Design review of a minibinder against a DUF484 domain-containing protein

The starting design was a helical minibinder of 69 residues, set against a DUF484 domain-containing protein from Aquaspirillaceae, whose sequence here may represent a single domain. None of these binders was made or assayed, and all structures and binding effects are computed.

Target: MTASEVAAYLEAHPEFFDQHSELLASVRVPHPQSDYAVPLVERQVLALRDKNRQLGAKMTQLIRFGERNDQIITRLHALSIRLVRTLDARDAVQTTLSSLERDFDITHAGLRLWGSGTDHDSLTDWHANDVRLPIIARNLTQPYAGPFAPDHIIDWFSRDPVMQSFGQVALRRDSGEAFGLLVLASLDSYRFTTDMETDYLANLGELLSAALMRTLSMH

Starting design: MTPEEIIDKMSEEDQKVIRKALKELKRQIETYQDIHAGKMDPKDFLMLILYDYSDEGKEVAERIEEKFS

Predicted starting complex, target first:
């Protein structure tokens, strides 16, 4: 009887091992990582333990991701409460910059504002006179997080040492028109990277835009 | 004649200047393309390059903006 005939028989008769359960327990197969044979049941137990370990590692990753996401949401909520309480636009900007440093550990931030309603005396420190900024901001349909910024934006920050990563988010009116640009910078090249960093940047920009539109009576 | 063949016929001093300018222009283009995932409006891209390049580029960009805004 050939090996192929034995295989065909076992495939055609799945009840064989139910009927010969002691044979199933005594069958030995080569171990993938050893020179000796082990019972078929032991080989399956080792494979299941490896799968269990892999699933456990994936579970740990998901839990850590969720915990980080919860922290970000809590910090954004705290910021939104503080911004609702602000009485003027300068207070809104300073509250945002303070929260970025205290709660998000972002010590390098720049802001530029332009357009109708933003030329208020209290915002002189942040008013843009660079026509490139509205062009850049209107093309930021999503926030950017990564290693790049245009040279004239890099110049907002110290070049000794040079910043290694940037977050860039447009501030928008209800119409979608950009009236500001918020840029975050870090000496750590991994601080502003894809995905999760982009998500909270959008929320941050929305919060500051709303606070500025409220305090400046803009739409 | 290719752009490389044109450059090769320049003096060594002029070749050094033009190659440096082309490298810088390429870097600026790549920066904006990376930030906007290659989705920047072509007119806006041109305007940014013109504004970044020189005072003459800025003046050209301002005329374009007045005419085509």
């Amino acid at each position: 009887m050939t090996a192929s005939e034995v295989a065909a028989y076992l495939e055609a008769h799945p009840e064989f091992f139910d009927q010969h359960s002691e044979l199933l327990a005594s069958v030995r197969v080569p171990h993938p990582q050893s020179d000796y044979a082990v019972p078929l049941v032991e080989r399956q137990v080792l494979a299941l333990r490896d799968k269990n370990r892999q699933l456990g590692a994936k579970m740990t990753q998901l839990i850590r991701f969720g915990e980080r996401n919860d922290q970000i949401i809590t910090r954004l909520h705290a910021l939104s409460i503080r911004l609702v309480r602000t009485l003027d636009a300068r207070d809104a900007v300073q509250t945002t910059l303070s929260s970025l440093e205290r709660d998000f550990d972002i010590t390098h931030a720049g802001l530029r504002l332009w357009g109708s309603g933003t030329d208020h005396d209290s915002l002189t420190d942040w008013h843009a006179n660079d026509v490139r900024l509205p062009i850049i901001a209107r093309n930021l349909t999503q926030p950017y997080a990564g290693p790049f910024a245009p040279d004239h934006i890099i110049d907002w920050f110290s070049r000794d040492p040079v910043m290694q990563s940037f977050g860039q988010v447009a501030l928008r009116r209800d119409s979608g028109e950009a009236f500001g640009l918020l840029v975050l910078a870090s000496l750590d090249s991994y601080r502003f990277t894809t995905d999760m960093e982009t998500d909270y940047l959008a929320n941050l920009g929305e919060l500051l835009s709303a606070a500025l539109m409220r305090t400046l009576s803009m739409h | 004649m290719t752009p490389e063949e044109i450059i090769d016929k320049m003096s060594e001093e002029d070749q050094k200047v033009i190659r440096k300018a082309l490298k810088e222009l390429k870097r600026q283009i790549e920066t904006y393309q990376d930030i906007h995932a290659g989705k920047m409006d072509p007119k806006d891209f041109l305007m940014l390059i013109l504004y970044d390049y020189s005072d003459e580029g800025k003046e050209v960009a301002e005329r374009i903006e007045e005419k085509f805004s």

Residues numbered above 100 in this review belong to the target, and the rest to the binder. On the binder's third helix, Y32 lay against target I136 and P150, D34 against F148, and I35 among Y144, F148, A149 and P150, while H36 hydrogen-bonded to the backbone of I136. On the fourth helix, L48 and Y51 covered the target's R132 and I135. Salt bridges joined R27 to D151, D44 to R138, and D52 to R132. Each trial altered the template, meaning the best design up to that point.

Trial 1 made Y32S and D44E, and predicted binding was far weaker. The variant could not be placed reliably on the target. Serine gave up the ring that had covered I136 and P150. Glutamate kept the charge at 44 but was longer, perhaps too long to reproduce aspartate's salt bridge with R138 and hydrogen bond to N139.

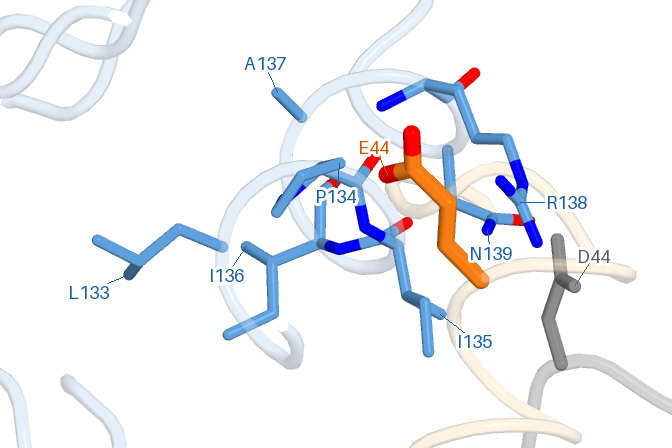
D44E near target I135, R138 and N139, overlaid on the earlier design's pose, with the old side chain gray, the new one orange and target residues blue. Throughout, dashed lines are the polar contacts of just the one model drawn; the discussion ignores those that don't recur across predictions.

Trial 2 paired L48Q with Y51L, which was computed to be very unfavorable and gave no dependable binding mode. L48 had touched R132, I135 and I136, and Y51 had touched V131, R132 and I135. A polar amide and a smaller side chain probably covered this largely hydrophobic patch poorly.

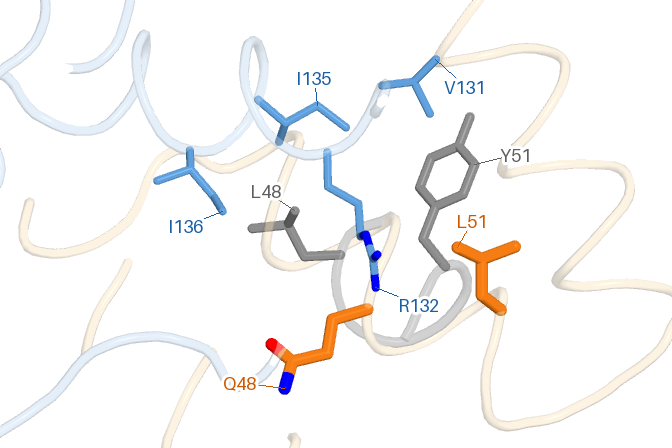
L48Q and Y51L overlaid on the earlier pose, with target V131, R132, I135 and I136.

In trial 3, D44N and D52F were predicted to impair binding severely. The complex was too uncertain to interpret, but the substitutions removed the charges that had paired with target R138 and R132. Either loss could have mattered.

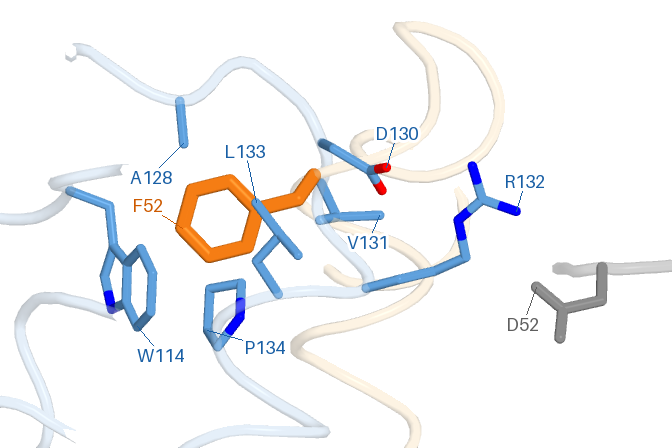
D52F overlaid on the earlier pose, near target V131, R132 and L133.

Trial 4 introduced L22M and D34Y, and predicted binding was stronger. Position 22, on the second helix, had no consistent target contact before or after. Y34 met F148 as aspartate had, possibly offering it more surface, and binder T31 gained contact with A149. The share of each substitution was unresolved, and both entered the template.

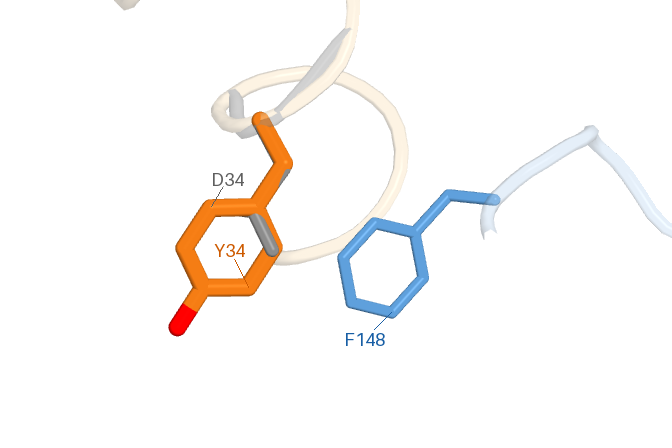
D34Y beside target F148.

E24H and D44G, in trial 5, were predicted to be very harmful, and no reliable pose emerged. Histidine removed a negative charge near target D151, which should have eased repulsion. Glycine, however, erased the side chain that had engaged I135, R138 and N139, and could also have loosened the helix.

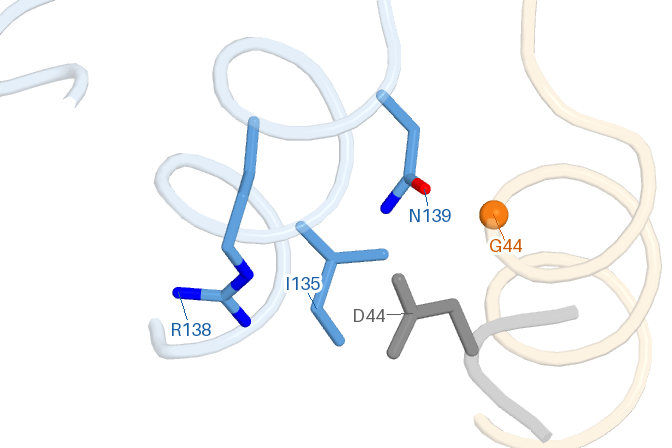
D44G with target I135, R138 and N139.

Trial 6 combined D44S and D52Y, for far weaker predicted binding. Again the binder's placement was uncertain. Both new side chains could form hydrogen bonds, but neither could replace the former salt bridges to the target's R138 and R132.

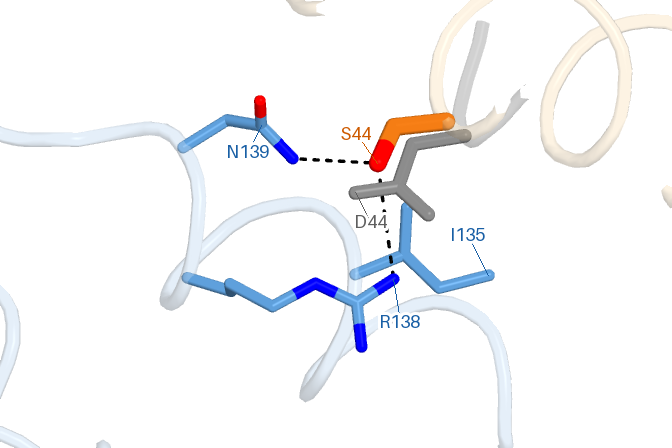
D44S with target I135, R138 and N139.

For trial 7, Y32F with D44P was computed to be strongly unfavorable, leaving no trustworthy complex. Phenylalanine retained the ring that had faced I136 and P150. Proline seemed the likelier cause, since it removed the partner for R138 and tends to disrupt helices.

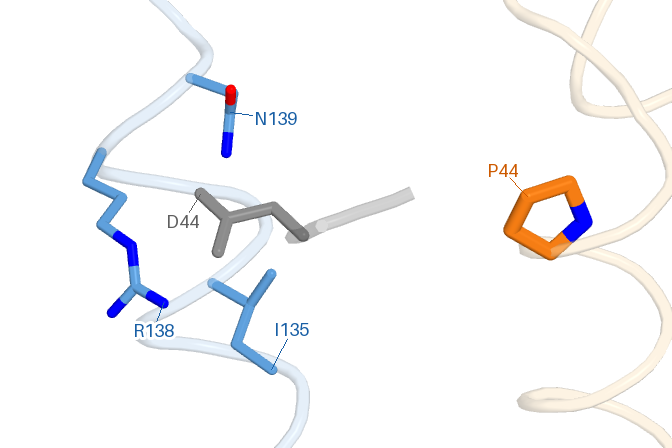
D44P overlaid on the earlier pose, with target I135, R138 and N139.

Trial 8 made I35M and L48I, which were predicted to impair binding. M35 kept Y144 and P150 but lost F148 and A149, and I48 no longer reached I136. Binder Q28 gained a hydrogen bond to D151, and E62 and E65 touched V131, without making up the difference. Side-chain shape apparently mattered as well as hydrophobicity.

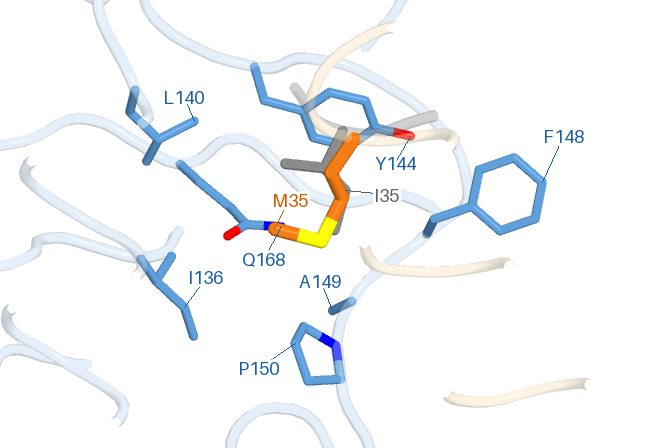
I35M among target Y144, F148, A149 and P150.

With Y34E and D52Y in trial 9, predicted binding was much stronger. E34 stayed against F148, while Y52 traded the R132 salt bridge for a hydrogen bond to D151. Binder M47 and Y51 picked up contact with I135, and E24 no longer sat near the like-charged D151. Better coverage and less repulsion may have contributed, and this pair was carried forward. It also pointed to D44S as the likelier problem in trial 6.

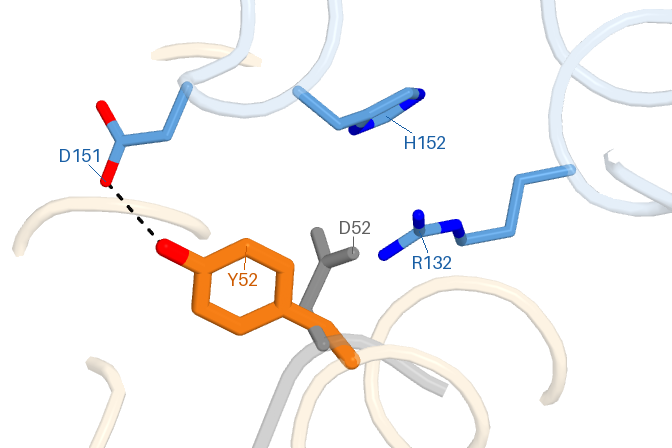
D52Y with target R132, D151 and H152.

Trial 10 brought E34H and M47K, and predicted binding was essentially unchanged. H34 still touched F148. K47 maintained methionine's contact with I135, presumably through its carbon chain, but put a positive charge near R138. Binder Y52 also gained contact with R132, so small effects may have cancelled. The template was retained.

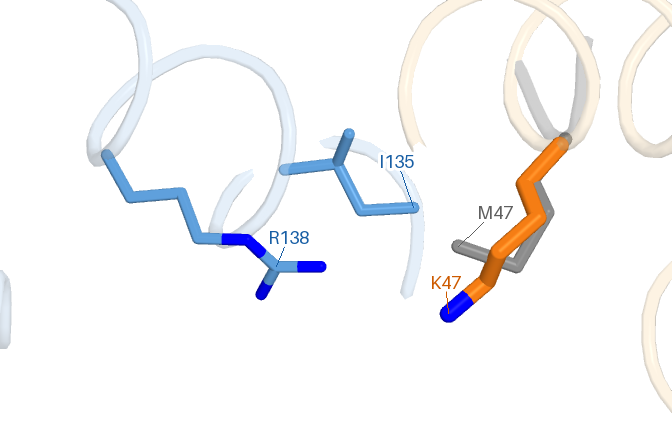
M47K beside target I135 and R138.

In trial 11, T31I and Y52D were predicted to be very harmful. Residue 31 shifted its contact from A149 to F148. D52 recovered the R132 salt bridge at the expense of the D151 hydrogen bond, while M47 left I135 and E24 again approached D151. Aspartate had served at 52 before, casting suspicion on the bulkier I31, though neither substitution was isolated.

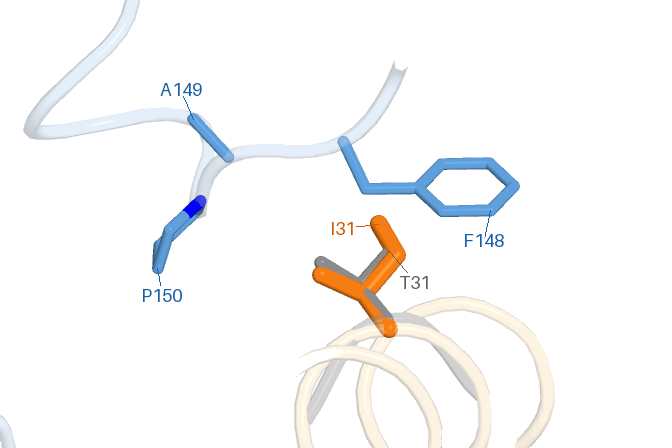
T31I beside target F148, A149 and P150.

Trial 12 tried E34F and I35R, and predicted binding was far weaker. The binder shifted, F34 had no lasting target contact, and R35 kept only Y144 of isoleucine's former neighbors. Binder T31 lost A149, and H36 lost N139. A long, charged side chain was probably ill suited to the nonpolar site around position 35.

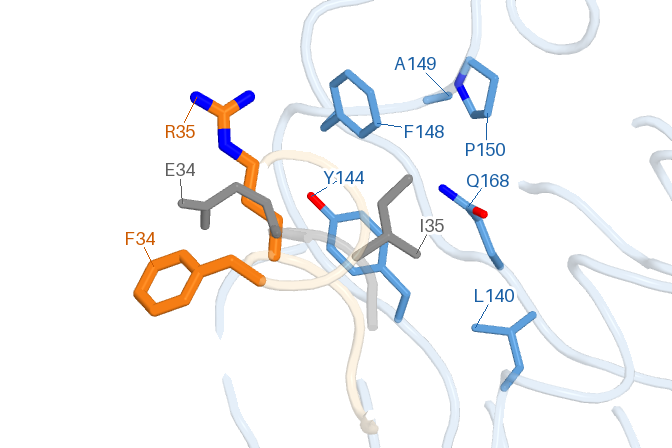
I35R and E34F with target Y144, F148, A149 and P150.

E30I and Y52H, in trial 13, were predicted to improve binding. Neither residue at 30 consistently touched the target, and H52 only grazed R132 and D151 where tyrosine had made a hydrogen bond. Binder T31 gained contact with P150, but the contacts did little to explain the result. The variant became the template.

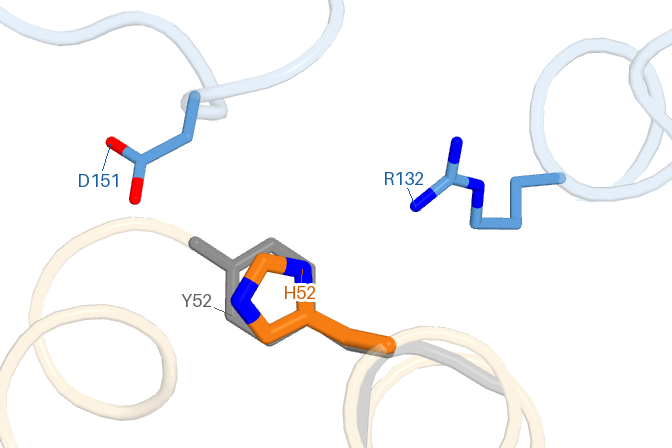
Y52H with target R132 and D151.

Trial 14 made Y32F and E34L, a pair predicted to be harmless but no real gain. F32 kept P150 and lost I136, while L34 remained on F148. Binder H52 gained a hydrogen bond to H152, T31 lost P150, and K43 was no longer close to the like-charged R138. The tyrosine hydroxyl thus appeared dispensable, strengthening the case against D44P in trial 7. The template stayed.

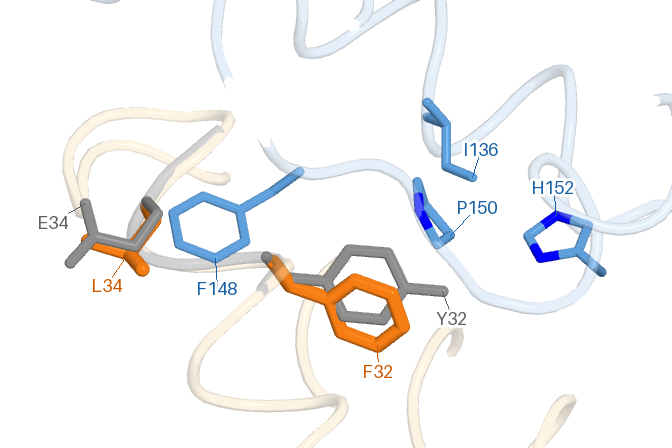
Y32F and E34L with target I136, F148, P150 and H152.

Trial 15 applied E34D and H52D, which were computed to be favorable. The shorter D34 kept F148 and added a hydrogen bond to Y144. D52 replaced histidine's marginal contacts with the R132 salt bridge, although binder Q28 lost a hydrogen bond to D151. The new polar pairings plausibly helped, and both substitutions were kept.

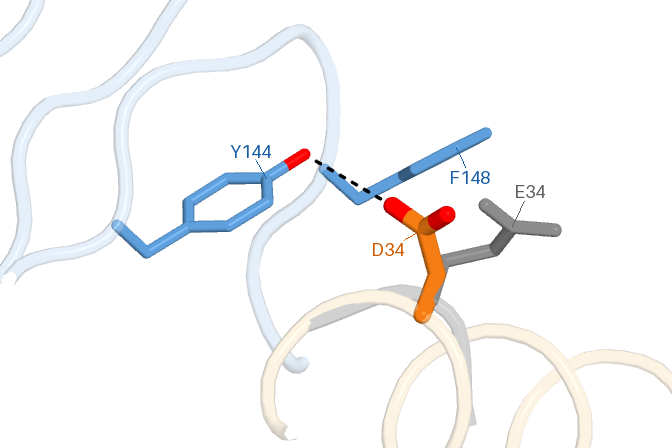
E34D beside target Y144 and F148.

Trial 16 enlarged side chains with I35F and Y51W, and predicted binding was much weaker. F35 kept Y144 but exchanged F148, A149 and P150 for I136, L140 and Q168. W51 lost I135 and D44 lost close contact with N139, although Y32 gained a hydrogen bond to H152. The larger rings may have disturbed the fit of both helices.

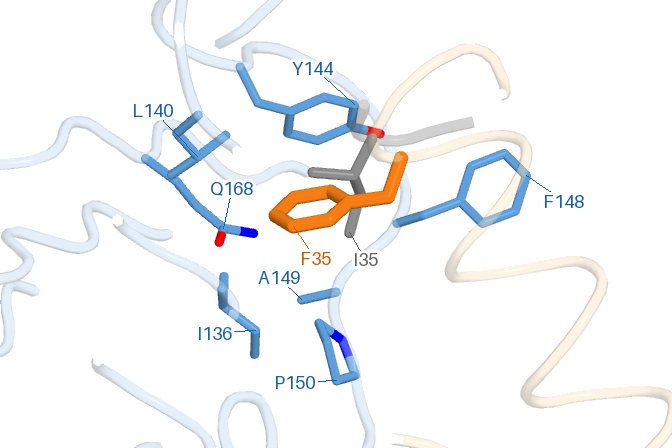
I35F among target I136, L140, Y144, F148, A149, P150 and Q168.

The best design came from trial 15, with a confidently modelled interface and far stronger predicted binding than the start.

Final design: MTPEEIIDKMSEEDQKVIRKAMKELKRQIITYQDIHAGKMDPKDFLMLILYDYSDEGKEVAERIEEKFS

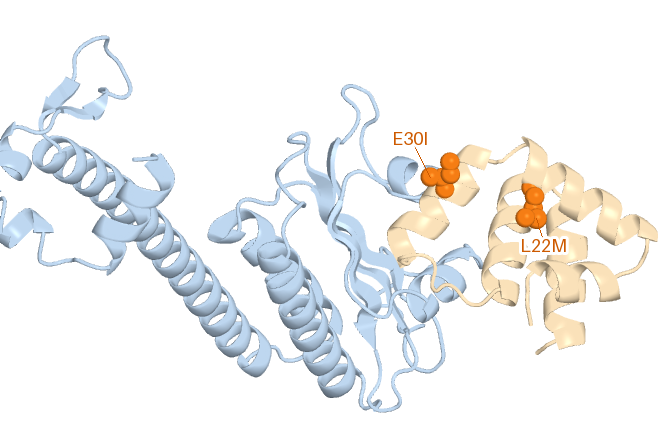
The whole final complex, with the target pale blue, the binder pale orange and side chains that differ from the start as orange spheres.

Positions 34 and 52 had returned to aspartate, leaving only L22M and E30I as net substitutions. Neither made steady target contact. They may have acted through the binder's fold or placement, but the contacts did not establish how.

For this target, the predictions favored aspartate at binder position 44, facing R138 and N139. Every variant that replaced it lost a reliable pose, though each carried another substitution. They also favored isoleucine at 35 against Y144, F148, A149 and P150, with leucine at 48 and tyrosine at 51 over R132 and I135. An aromatic ring at 32 and the small threonine at 31 suited the neighborhood of P150. R27 and H36 supplied polar contacts but were never varied.

Positions 34 and 52 were more permissive, with aspartates reaching Y144 and R132 in the best design. On these paired trials, the predictions argued against replacing D44, putting charge or extra bulk at 35, enlarging 31, or reshaping 48 and 51.